Student: The target is a bacterial CheW-like domain-containing protein: MAQSAETKANKKTLELATFYVGEALCGMDILKIQEINKLLEMTEVPQAPEYVKGILNLRGQIVTVIDLGRKLDLSPTQVSGTSRNIIVNSTDEYIGLLVDRISDVERADWDKIEHAPANIGGIQGKFFEGVFKSKDHLIGILNAEEVLKGES

The starting nanobody, numbered sequentially along its chain: QVQLVESGGGSAQPGGSLRLSCAVSGSNIRVKVMGWFRQAPGKQRELVARISRILGYTNYADSVKGRFTISRDNGWNTVYLQSNSLKPEDSAVYYCNVVVSYPGEPDNYDYWGQGTQVTVSS

A model of the two together, with the target as the first chain:
Amino acid sequence: MAQSAETKANKKTLELATFYVGEALCGMDILKIQEINKLLEMTEVPQAPEYVKGILNLRGQIVTVIDLGRKLDLSPTQVSGTSRNIIVNSTDEYIGLLVDRISDVERADWDKIEHAPANIGGIQGKFFEGVFKSKDHLIGILNAEEVLKGES
Amino acid sequence: QVQLVESGGGSAQPGGSLRLSCAVSGSNIRVKVMGWFRQAPGKQRELVARISRILGYTNYADSVKGRFTISRDNGWNTVYLQSNSLKPEDSAVYYCNVVVSYPGEPDNYDYWGQGTQVTVSS
């Protein structure tokens, strides 16, 4: 318990795992990710919200898989050989984020992360906690809380 | 209850090599990141190298790129730092650091080794 104290350090950089949802390049703090898997067989959940792709069993854990394209109000994620399931931990449960493909890890200086505008490429800004321009790419840093938020 | 056991420190001549090891043990943990930091007298602790389970991403301090190599075993139970072409400027206490998560918990937890001295004679 005593070793959980955050080293508040002047961490001037954030390491982002990046991935595509449609044409949008999204990012997430690599430390929020538990693992990234190839597409696994899923069981459909009747009457679940449209963005729920299904559920799967990951080593005895039930994981709800979210179609991130639908969650962000884009086209549904197209299942292909490049599709990946990004497993994150949310409030004592595992959630899978189904994305179109993985890209590189990017280092983002905190000073260069900007507020997300109200709309980014057709996606509501509430789904991002910031944006980072890396070279010629704009990366939307996902707001994990907002993305994982259930309907209530 | 996470334990880190460091080894491989000691003295070296300039241009020499040392291999640091850190064994990680703990009940019901998932190791996400392992790495090495160092602190010389009068200086702040600085990152030397990190390796992440996610995408195999590695990060090195500029001062060690090309000379140091971080690696780990397949089970993520041991992290290594192969330190070649050592310089007097590499003299410091080297600390193993790991970031773990526990099943069903959203938070990450940092653990630090006791440190091992590396001394490169001038």

Tutor: All structures and binding effects here are computed predictions, and none is an experimental result.

Student: How does the binder fare with S52N, Y57F, E105R and P106G?

Tutor: It ranks worse than the start, which remains the baseline. In the binder's CDR2, Tyr57 lies against target Glu15, Val105 and Arg107, and Ser52 grazes target Ile30. In CDR3, Glu105 has a backbone hydrogen bond with target Asn89, which Pro106 brushes. The variant has no reliable pose, so the loss could come from the missing hydroxyl, the reversed charge, the looser loop or the larger residue at 52.

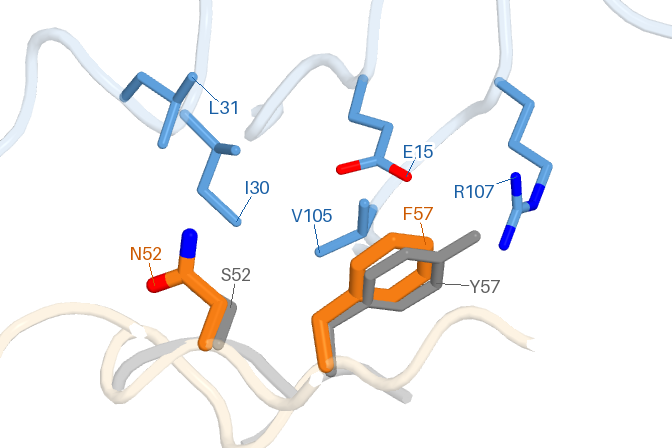
Binder mutations Y57F and S52N near target Glu15, Ile30, Val105 and Arg107, with old side chains gray, new ones orange and target residues blue. These views use one predicted model apiece and draw its polar contacts as dashes; the text counts only contacts that most of the models share.

Student: What about Y57E alone?

Tutor: That ranks far worse, and the binder's placement becomes uncertain. Glutamate removes the ring that covers target Val105 and brings a negative charge near target Glu15. A possible pairing with target Arg107 apparently cannot make up for that.

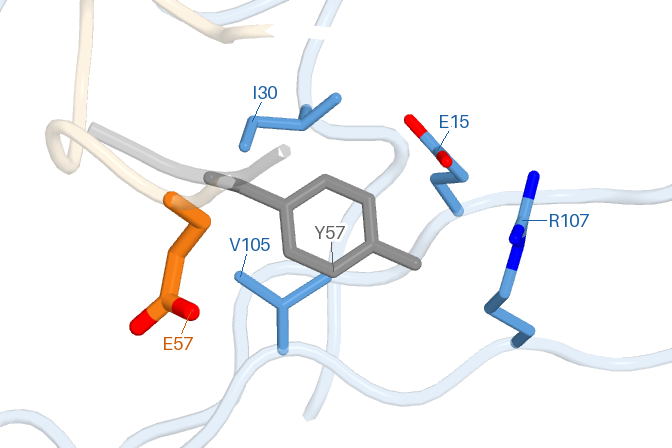
Y57E beside target Glu15, Val105 and Arg107.

Student: And N108D with D110T, in CDR3?

Tutor: The pair also ranks far worse, with no dependable pose. Binder Asn108 hydrogen-bonds to the backbone of target Leu31, while Asp110 has no stable contact. Aspartate lacks asparagine's side-chain donor, which may break that bond, but neither mutation is tested alone.

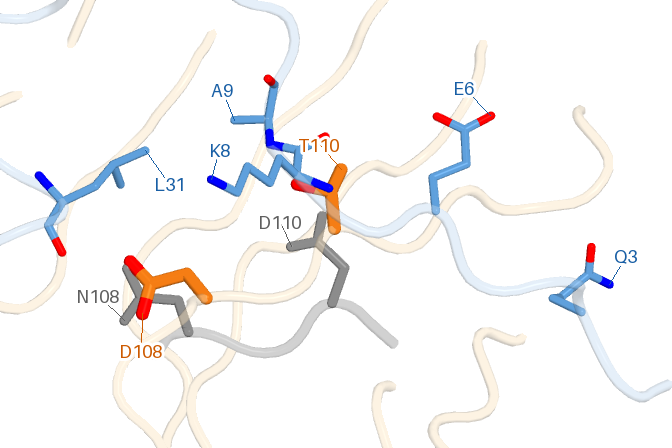
N108D and D110T with target Glu6, Lys8, Ala9 and Leu31.

Student: What happens with K32V, I54W, L55M and P103L?

Tutor: They rank far worse, leaving the pose unresolved. Binder Lys32, in CDR1, hydrogen-bonds to the backbone of target Leu31 and Ile33, which valine's side chain cannot do. Binder Ile54 and Leu55 cover a largely hydrophobic patch including target Ile30, Ile33, Ile36, Ile102 and Val105, where tryptophan may be too bulky. Binder Pro103 only skims target Tyr94.

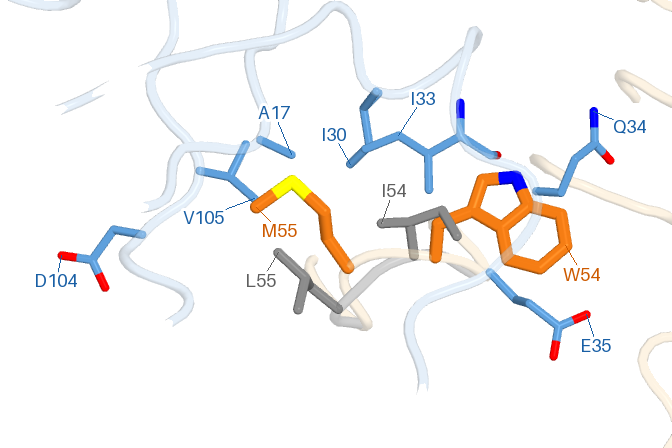
I54W and L55M, overlaid on the earlier pose, near target Ile30, Ile33 and Val105.

Student: Suppose we take K32H and Y109E.

Tutor: The result ranks far worse, and no clear binding mode emerges. Histidine is shorter than lysine and mostly neutral, so it may miss the target backbone at Leu31 and Ile33. Binder Tyr109 has no regular contact, though replacing it could still disturb CDR3.

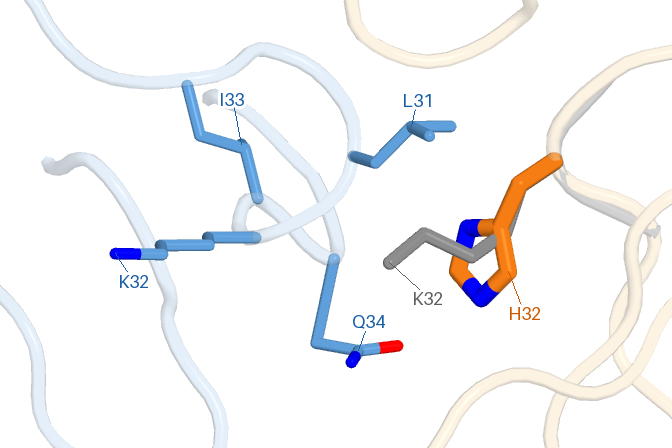
K32H, overlaid on the earlier pose, beside target Leu31 and Ile33.

Student: How do Y57R and E105Y do?

Tutor: Far worse is how they rank, with the pose again in doubt. Arginine at 57 could pair with target Glu15, but it gives up the ring and approaches the positive target Arg107. The bond from binder 105 to target Asn89 involves backbone, so tyrosine's effect there is hard to judge.

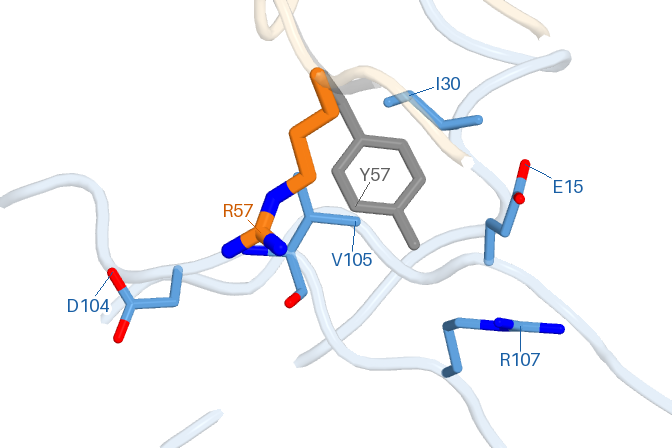
Y57R, overlaid on the earlier pose, near target Glu15, Val105 and Arg107.

Student: What does N59W do?

Tutor: It ranks better and becomes the baseline. Binder Asn59, in CDR2, hydrogen-bonds to target Glu15 and Arg107. Tryptophan trades those bonds for packing against Arg107, and binder Arg50 now also rests against Glu15, its salt-bridge partner. A broad aromatic face suits arginine's flat, charged end, and is probably worth more here than hydrogen bonds that water can replace.

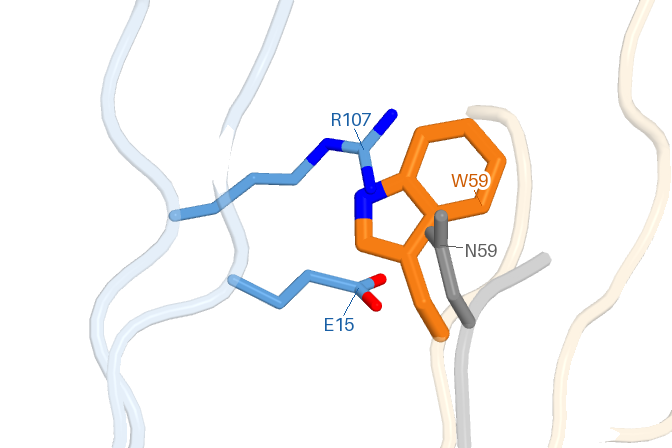
N59W beside target Glu15 and Arg107.

Student: On that baseline, what about L55K, S101P, P103D and E105Y?

Tutor: This set ranks far worse and yields no trustworthy pose. Lysine puts a charge where binder Leu55 meets target Ile36, Ile102 and Val105, which is likely costly. CDR3 may also change shape as one proline arrives and another leaves. There, Ser101 only brushes target Gln34, Pro103 has no lasting contact, and Glu105 holds its backbone bond with target Asn89.

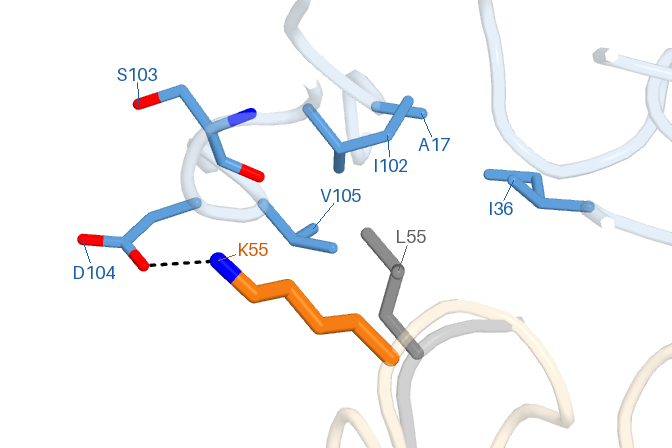
L55K with target Ile36, Ile102 and Val105.

Student: And Y57W by itself?

Tutor: It ranks worse. Tryptophan keeps tyrosine's contacts with target Glu15 and Val105 and adds Arg107, but the pose shifts, and binder Tyr109, Tyr111 and Gln114 meet the target's N-terminal stretch. More contact need not mean better predicted binding. The larger ring may fit only if the binder moves.

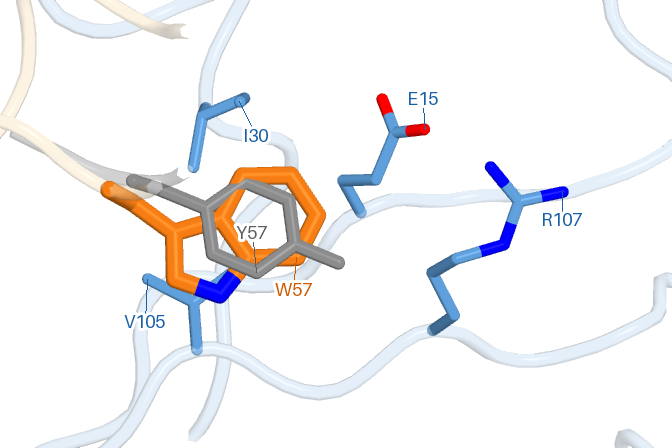
Y57W near target Glu15, Val105 and Arg107.

Student: Where do R30Q, K32M, Y57E and Y109K land?

Tutor: They rank far worse, without a settled pose. The set includes Y57E, already damaging alone. It also strips the charges from binder Arg30 and Lys32, which hydrogen-bond to the target backbone at Gln34, Leu31 and Ile33. Any relief of repulsion between Arg30 and target Arg59 is not enough, and binder Tyr109 has no consistent contact to lose.

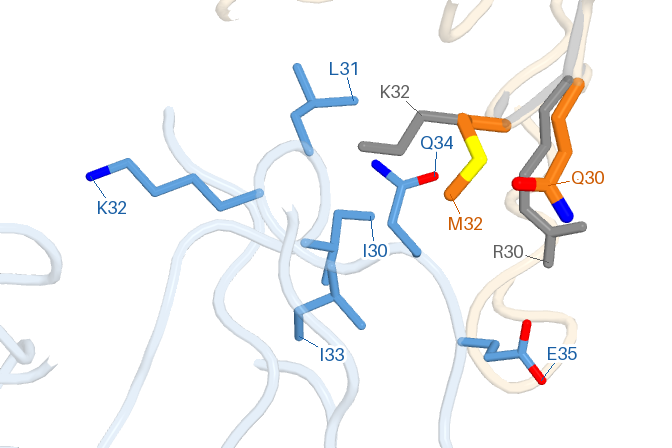
R30Q and K32M, overlaid on the earlier pose, along target Leu31, Ile33 and Gln34.

Student: What of Y57T with Y102W?

Tutor: Together they rank far worse, and the binder cannot be placed reliably. Threonine keeps a hydroxyl but is probably too short to span target Glu15 and Val105 as tyrosine does. Binder Tyr102 has no persistent contact, and its share of the loss is unknown.

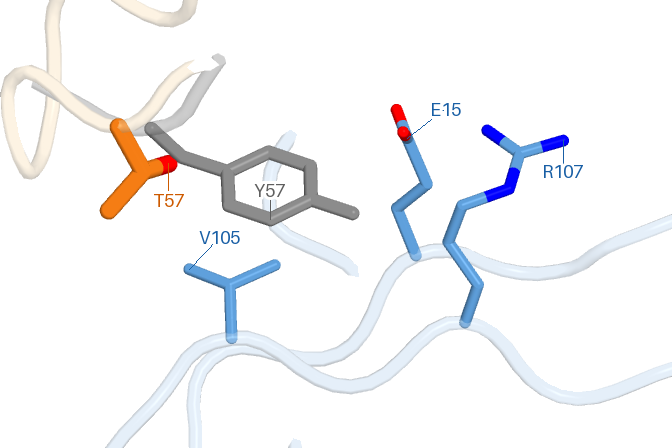
Y57T with target Glu15, Val105 and Arg107.

Student: How about G104F and D110E?

Tutor: This variant ranks better, and both mutations carry forward. Binder Gly104, in CDR3, only grazes target Asn89 and Thr91, whereas phenylalanine reaches target Gln61, Asp92, Glu93 and Tyr94. Binder 110 skims the target's N-terminal stretch before and after. Binder Arg30 and Asn108 also gain packing against target Gln34 and Leu31. Covering unused surface with the ring is the likelier explanation, though it is not isolated.

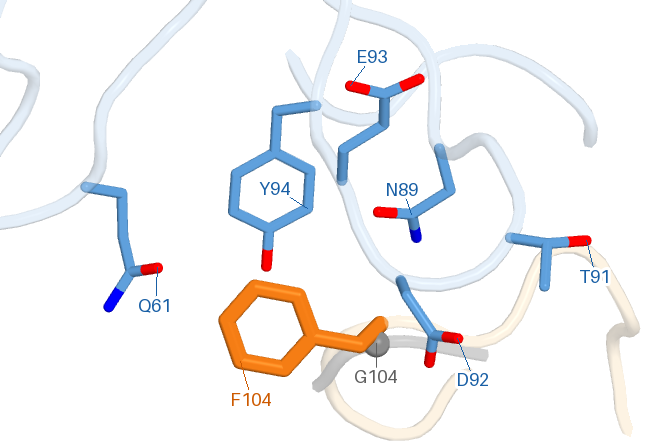
G104F among target Gln61, Asp92, Glu93 and Tyr94.

Student: What comes of S52G, T58I, V100I and Y111N?

Tutor: The combination ranks better and takes over as the baseline. Binder Tyr111 lies against target Ser4, while asparagine hydrogen-bonds to it and contacts Glu6, which binder Ile100 also brushes. Gly52 loses serine's faint touch on target Ile30, and position 58 stays off the interface. Binder Tyr57 gains a hydrogen bond to target Glu15, Leu55 reaches target Ala17, and Arg50 nears the like-charged target Lys11. CDR2 may be seated better, but no single mutation can take the credit.

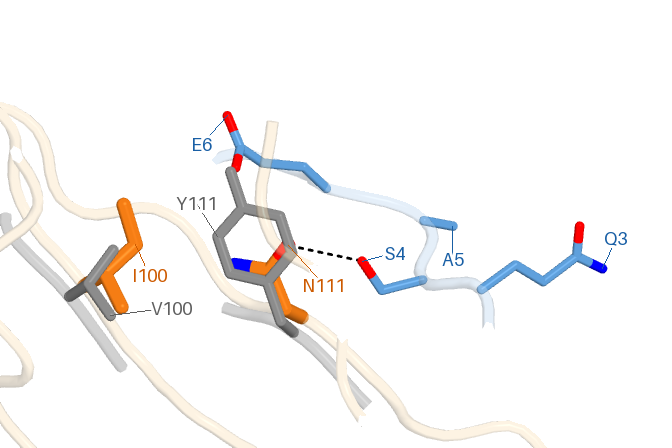
Y111N and V100I near target Ser4 and Glu6.

Student: What if W59N and N111Y restore those two original residues?

Tutor: The design then ranks far worse. Binder Asn59 hydrogen-bonds to target Glu15 but gives up the packing against Arg107, and Tyr111 lies against target Ser4 and Ala5 without asparagine's hydrogen bond. Binder Tyr57 loses its bond to Glu15 too. This fits the earlier gain from Trp59 alone, while leaving Asn111's own value open.

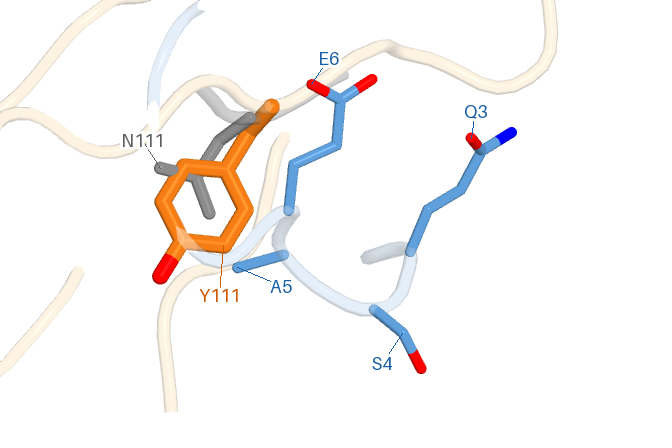
N111Y beside target Ser4, Ala5 and Glu6.

Student: And R50M, I54V, Y57K and N108V?

Tutor: These rank far worse, and no convincing pose remains. Methionine cannot form binder Arg50's salt bridge with target Glu15, and valine at 54 offers less to target Ile30 and Ile33. Lysine removes the Tyr57 ring and its hydroxyl, which now bonds to target Glu15 and Arg107. Valine at 108 has no side-chain donor for the target's Leu31 backbone. Any of these could matter.

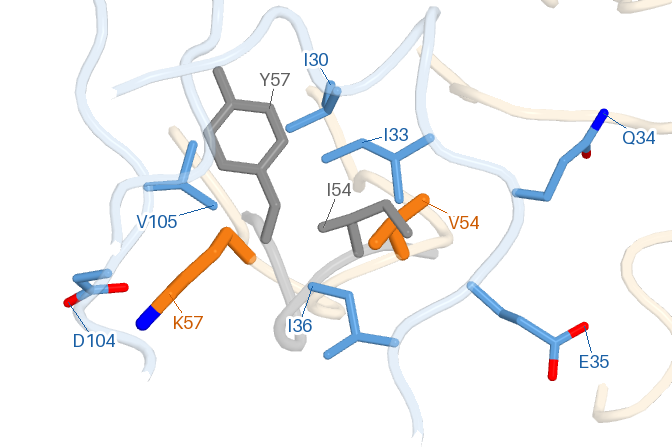
I54V and Y57K, overlaid on the earlier pose, near target Ile30, Ile33 and Val105.

Student: How do V99W and F104L compare?

Tutor: They rank better, and both stay. Binder 99, in CDR3, contacts target Leu31 before and after, with tryptophan offering a larger hydrophobic face. Phe104 in the baseline rests against target Gln61 and Tyr94. Leucine instead lies along Asp92, Glu93 and Tyr94 and forms a backbone-to-backbone hydrogen bond with Asp92, perhaps because a smaller side chain lets the loop come closer. Binder contacts with target Ala17 and Lys8 go, as does Arg50's approach to Lys11. The two mutations' shares cannot be separated.

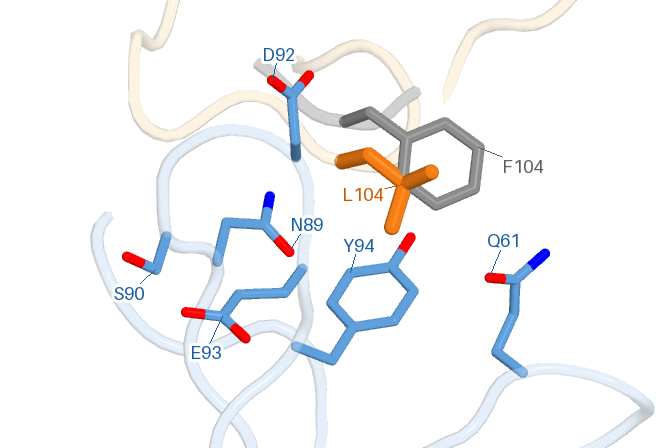
F104L with target Asp92, Glu93 and Tyr94.

Student: Which design is best overall?

Tutor: That one, which ranks far better than the start and has a confidently predicted interface. It carries S52G, T58I, N59W, V99W, V100I, G104L, D110E and Y111N: QVQLVESGGGSAQPGGSLRLSCAVSGSNIRVKVMGWFRQAPGKQRELVARIGRILGYIWYADSVKGRFTISRDNGWNTVYLQSNSLKPEDSAVYYCNVWISYPLEPDNYENWGQGTQVTVSS

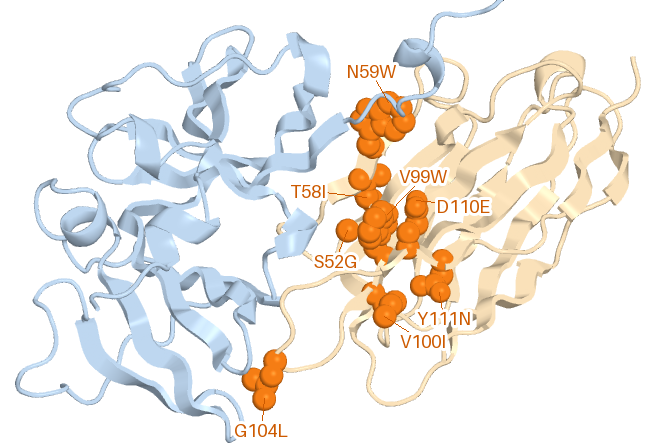
The final complex, with the target pale blue, the binder pale orange and side chains that differ from the start as orange spheres.

Student: So what does this target want from a binder?

Tutor: At the strand surface formed by target Glu15, Val105 and Arg107, the predictions favor tyrosine at binder 57 and tryptophan at 59, with Arg50 supplying a salt bridge. Those two aromatics have the firmest support, from single mutations. Every variant replacing Tyr57 ranks lower, even with another ring.

The remaining preferences rest on contacts and grouped mutations. Target Ile30, Ile33, Ile36 and Ile102 suit the aliphatic Ile54 and Leu55. The exposed target backbone at Leu31 and Gln34 takes hydrogen bonds from binder Arg30, Lys32 and Asn108, while binder Val33 and Trp99 cover the Leu31 side chain. Target Asp92 to Tyr94 favors a hydrophobic residue at binder 104, next to the backbone bond between binder Glu105 and target Asn89.

The predictions argue against charged, small or oversized residues at 57, and more tentatively against charge or extra bulk at 54 and 55, or removing the donors that reach the target's backbone.